# Mutating a minibinder against an Acidobacteriota acylphosphatase

The starting design was an 82-residue minibinder that laid its first helix across an acylphosphatase from Acidobacteriota, with its acidic tail reaching the edge of the site. Nothing here was measured: all structures and outcomes are computed predictions.

Target sequence: MHVSRRYVISGRVQGVGFRYFTQDAAVREDVCGWVRNMADGRVEVEAEGETEAVQRFEIRVRCGPPGARVDGVETTDRGVGVVSDPTPAPRRRNTGFAIR

Starting binder: ERNLSPEERRRFESAQYYWFKYQVRKLPEGAQKAIERERRELRRRLGKKVSLEERKREFKRLLRRYFEKLGIDFDDDDEDFL

Here is the predicted structure of the unmutated complex.
Amino acid sequence: MHVSRRYVISGRVQGVGFRYFTQDAAVREDVCGWVRNMADGRVEVEAEGETEAVQRFEIRVRCGPPGARVDGVETTDRGVGVVSDPTPAPRRRNTGFAIR
Amino acid sequence: ERNLSPEERRRFESAQYYWFKYQVRKLPEGAQKAIERERRELRRRLGKKVSLEERKREFKRLLRRYFEKLGIDFDDDDEDFL
């Protein structure tokens, strides 16, 4: 089962390596998508993949890297079985989850 | 900067590490294992007393060596751990 979700993460989440941590988590869990810093200090993530993989990814993102303090995560389901904007690619570690 | 608390320093070191891993993933998988071993050795040699700026410079030098050896352009822009 394939899901797509969007997260908006608040707290001390910029300047702490959050985007790189998130990309690392996505590679480890075989999740596609992207992460970016928002102008207001929050971090935005889009993730898609197998349901249980996205769930494991989400747990890691809620913890964050050692320097982060995650105060809140707003989650929006984008659909089940929907293929997101990332280009489908061979299973290479650095091609499925972008830092924007 | 130079007057960082130990906690602040640990936060920046962690950010540099995840930035380093991001750059390494641009390399072929075989090279990733080799450079990670060298990263651990370099971290040991540098210790805790080197400035964060010097630490970052040394890790950038390691990355550049691998990218250049493999003919891959290394983007030296400094947006890396934010």

At the centre, binder Y18 nestled against target Y20, F21, D24 and P65, while binder W19 and Y22 also leaned on target Y20. Binder K21 and R25 formed salt bridges with target D24, and binder R11, S14 and A15 met the target's loops. Each mutant was compared with the template, meaning the best design up to that point.

## E29R

E29R left predicted binding level with the template and was not kept. In the binder's second helix, glutamate and arginine alike only grazed target R93, probably too lightly for charge to matter.

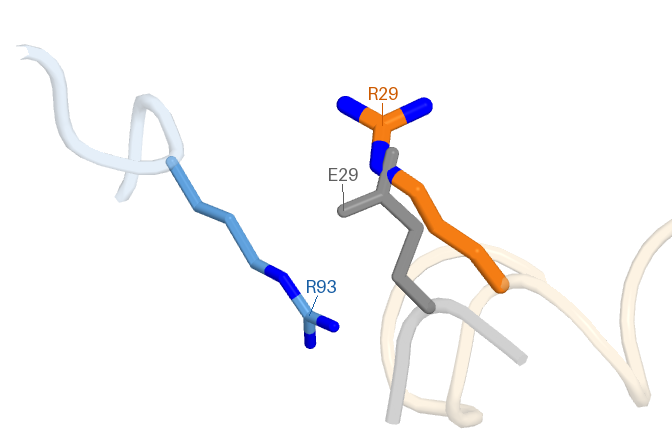
E29R beside target R93, with the old side chain in gray, the new one in orange and the target residue in blue. Here and below, any dashes link polar atoms that lie close in one sampled model; some don't hold up in repeat predictions, and the text doesn't count them.

## S14Y, W19F and K26S

S14Y, W19F and K26S were predicted to make a much looser binder. Binder S14 had rested on target P66 and binder W19 on target Y20, while K26 had no lasting partner. The mutant could not be placed reliably. Crowding at position 14 or a smaller ring at 19 could have been responsible.

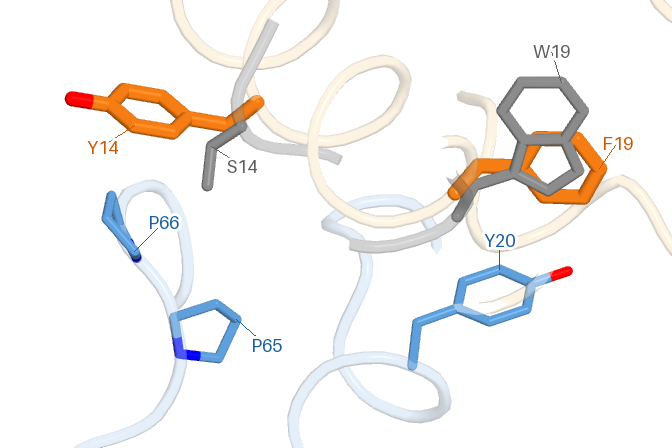
S14Y and W19F with target Y20, P65 and P66.

## E36L

Modeling suggested that the binder retained its affinity upon E36L, and the template stood. Neither side chain at this second-helix position engaged the target. Binder A15 lost its contact with target V16, at no evident cost.

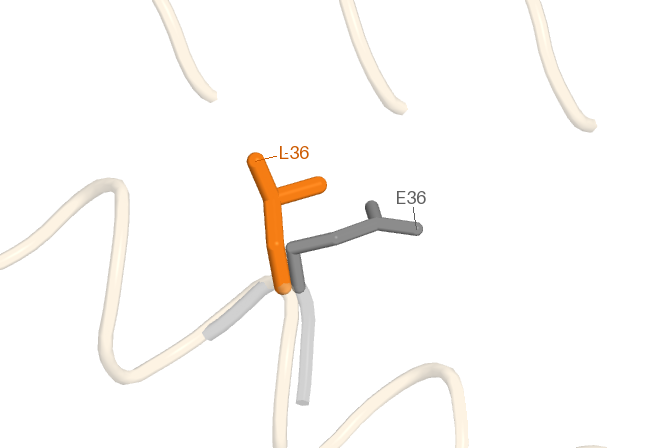
E36L, with no target residue near enough to draw.

## A15Q, Y18E and K26T

With A15Q, Y18E and K26T, predicted binding fell far below the template's. Binder A15 had touched target V16, Y18 had filled the centre of the interface, and K26 had been free. No dependable arrangement emerged. A carboxylate facing target F21 and D24 seems a poor substitute for a ring, though that change was not isolated.

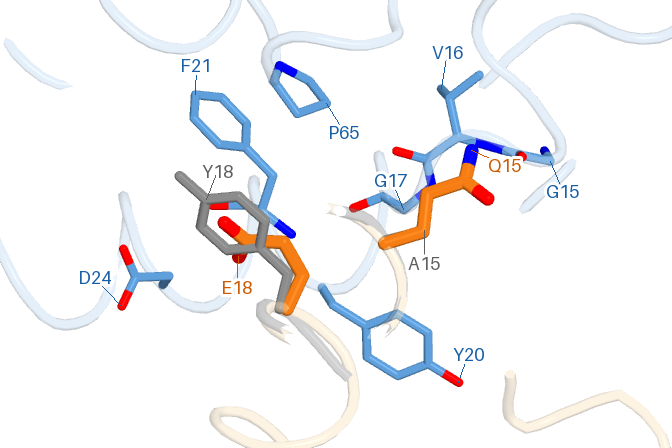
Y18E and A15Q laid onto the template's pose, with target G15, V16, G17, Y20, F21, D24 and P65.

## Y18H

Y18H alone was predicted to loosen binding greatly. Tyrosine had spanned target Y20, F21, D24 and P65, whereas histidine left the binder's position uncertain. The smaller, more polar ring probably could not cover this largely hydrophobic patch.

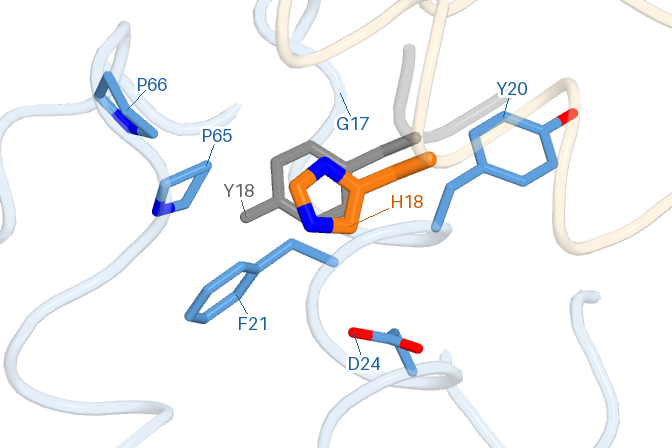
Y18H with target G17, Y20, F21, D24, P65 and P66.

## S14Q

Upon S14Q, the modelled binder lost affinity. Serine had sat against target P66, and the glutamine mutant found no convincing fit. Together with the earlier mutant carrying tyrosine here, this suggested limited room beside the proline.

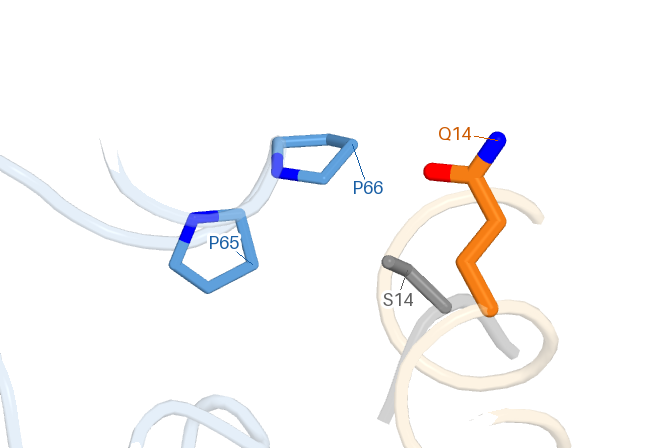
S14Q with target P65 and P66.

## F81D

F81D raised predicted binding, and this mutant became the template. Binder F81 had made a main-chain hydrogen bond with target G17. Aspartate only brushed target R19 and Y20, and binder L82 now bonded to G17. An acid near the target's R19 plausibly helped, although such light contact did not establish the cause.

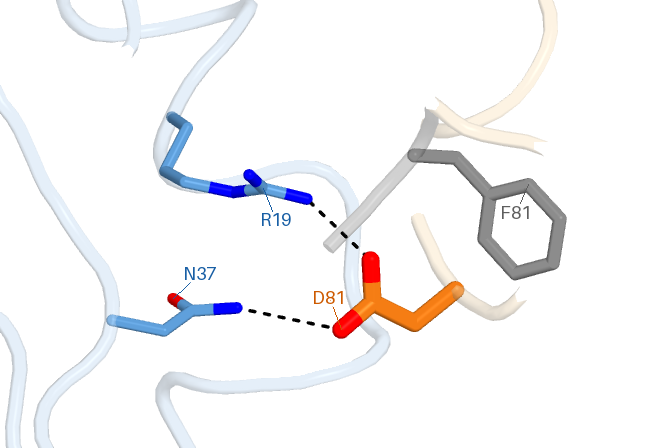
F81D with target R19 and N37, the old binder laid onto the new pose.

## Y18F, R25K and D81I

Y18F, R25K and D81I yielded a binder expected to be looser than the template. Binder F18 held target Y20 and F21 but not D24. Binder K25 preserved the salt bridge to target D24 but gave up packing against it and V27. In the tail, I81 leaned on target Y20, D80 gained a salt bridge to target R19, and L82 lost its bond to target G17. Any of these losses could have contributed.

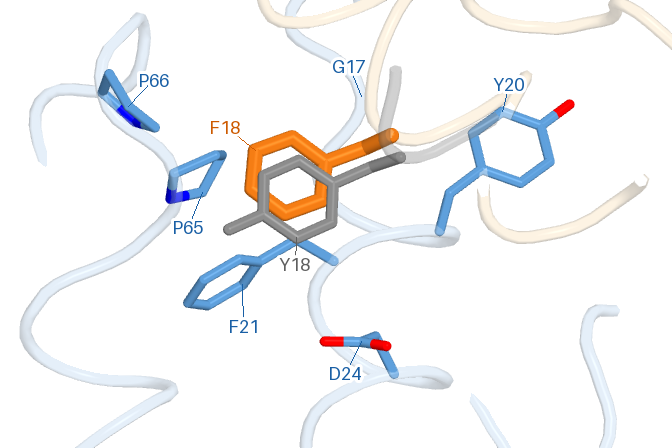
Y18F with target G17, Y20, F21, D24, P65 and P66.

## V24A

Modeling indicated that V24A increased affinity, so it was carried forward. Neither valine nor alanine here held on to the target. Elsewhere, binder R11 settled against target R12, and binder Y18 exchanged contact with target D24 for P65. Alanine favors helices more than valine does, so it may have steadied or reseated the first helix.

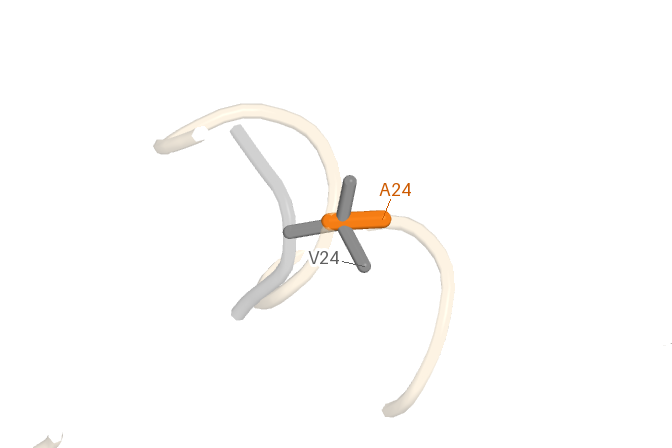
V24A, with no target residue near enough to draw.

## E29R with F81D and V24A in place

E29R on the updated template left computed binding flat and was set aside. Neither residue made lasting contact with the target.

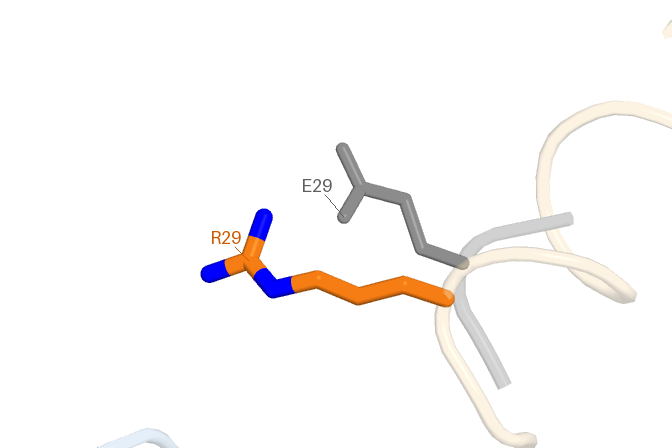
E29R, with no target residue close enough to show.

## R11K, K21F and L82F

R11K, K21F and L82F were predicted to give a looser binder. Binder K11 kept target G67 and traded packing on R12 for P66. Binder F21 lost the lysine's salt bridge to target D24 and found no replacement. Binder F82 touched target G15 and Y20 but lacked the main-chain bond to G17, while binder Y18 shifted from target P65 back to D24. The lost polar links offered a plausible, unproven explanation.

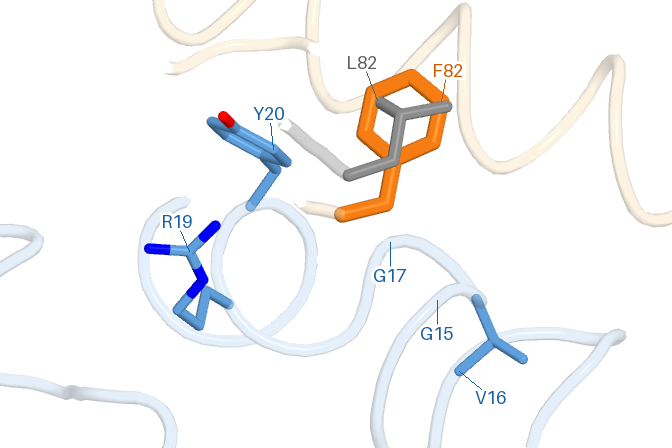
L82F with target G15, V16, G17, R19 and Y20.

## F12Y, W19F and Y22F

Upon F12Y, W19F and Y22F, modelled affinity dropped sharply. Binder F12 had skimmed target G15, W19 had lain against target Y20, and Y22 had reached target Y20, Q23 and I99. All stayed aromatic, yet the mutant had no trustworthy placement. Both mutants containing W19F fared very poorly, which cast suspicion on it without isolating it.

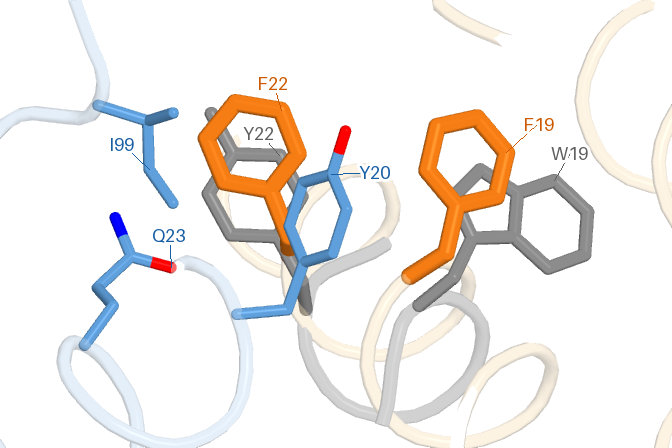
Y22F and W19F with target Y20, Q23 and I99.

## Y18G, E79D and L82E

Y18G, E79D and L82E sent predicted binding steeply down. Binder Y18 had covered target Y20, F21 and P65, binder L82 had held target G17 and Y20, and E79 had been unengaged. The new contacts could not be resolved. Given the Y18H result, removing the central ring was the likeliest cause.

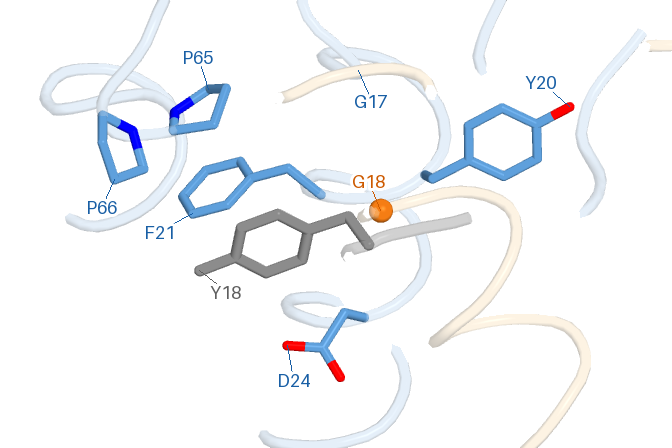
Y18G laid onto the template's pose, with target G17, Y20, F21, D24, P65 and P66.

## R39Y

R39Y made the binder looser in the predictions. This second-helix position had no persistent target contact before or after, so the contacts did not explain the loss.

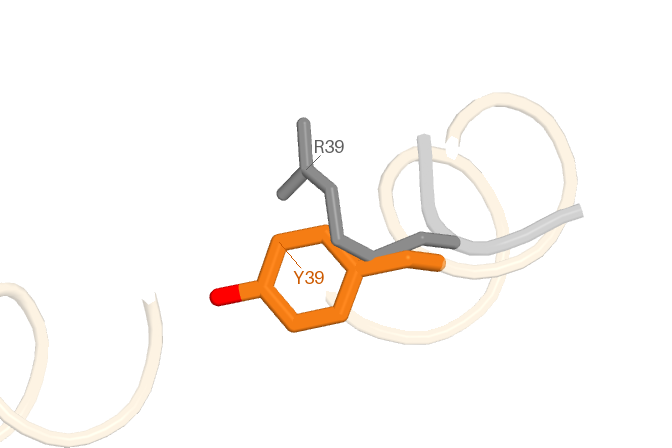
R39Y, with no target residue near enough to draw.

## Y18E, Y22I and D81A

Modeling suggested a large loss of affinity upon Y18E, Y22I and D81A. The binder's tyrosines had flanked target Y20, and binder D81 had made a backbone hydrogen bond to target R19. No credible complex resulted, probably in part because the aromatic centre had been stripped away.

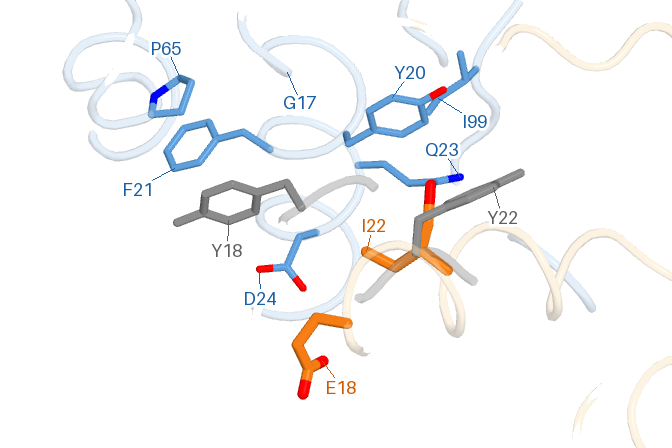
Y22I and Y18E with target G17, Y20, F21, Q23, D24, P65 and I99.

## R10L, Q16H and E29R

R10L, Q16H and E29R lifted predicted binding far above the template's, and all were kept. None of these positions steadily touched the target before or after. However, binder R11 gained contact with target V16, binder Y18 regained target D24, and binder D78 formed a hydrogen bond to target Y20. The benefit therefore seemed indirect. E29R alone had been neutral, which pointed to R10L, Q16H or some combination of the three.

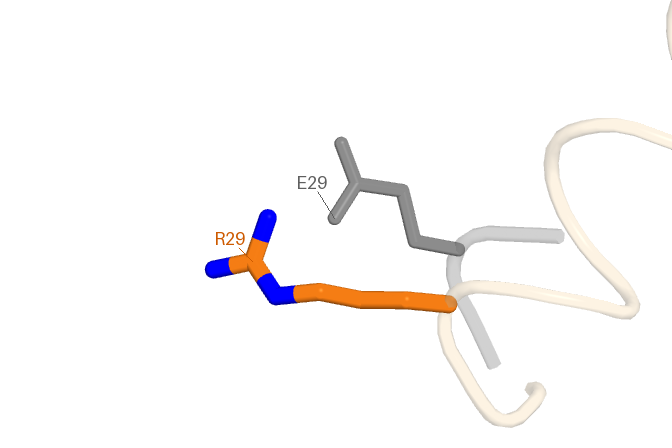
E29R, with no target residue close enough to show.

## The resulting design

The best design carried R10L, Q16H, V24A, E29R and F81D. It was predicted to bind far better than the start, with a confidently modelled interface.

Final binder: ERNLSPEERLRFESAHYYWFKYQARKLPRGAQKAIERERRELRRRLGKKVSLEERKREFKRLLRRYFEKLGIDFDDDDEDDL

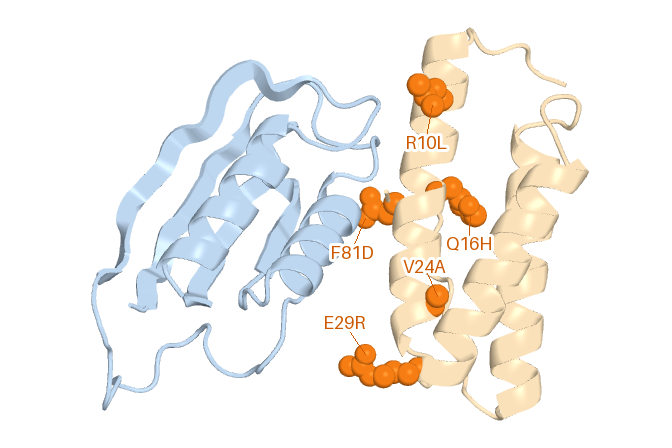
The whole final complex, with the target in pale blue, the binder in pale orange and the side chains that differ from the start as orange spheres.

## What this target wants from a binder

The predictions favor a helix presenting large aromatic side chains around target Y20. Binder Y18 has the strongest support, since every mutant that replaced it did worse. Binder W19 and Y22 also look worth keeping, although they were changed only in combinations.

Around that core, the models favor a small residue at binder position 14, against target P66, and long basic residues at 21 and 25, paired with target D24. In the final model, binder E7 also formed a salt bridge with target R12. The favored tail is acidic, with D78 hydrogen-bonded to target Y20, D81 paired with target R19, and the L82 main chain bonded to target G17.

The predictions argue against smaller or charged residues at binder position 18, bulk at 14 and, more tentatively, giving up the links to target D24 and G17. Positions outside the interface deserve testing too: alanine at binder position 24 improved predicted binding, whereas tyrosine at 39 reduced it.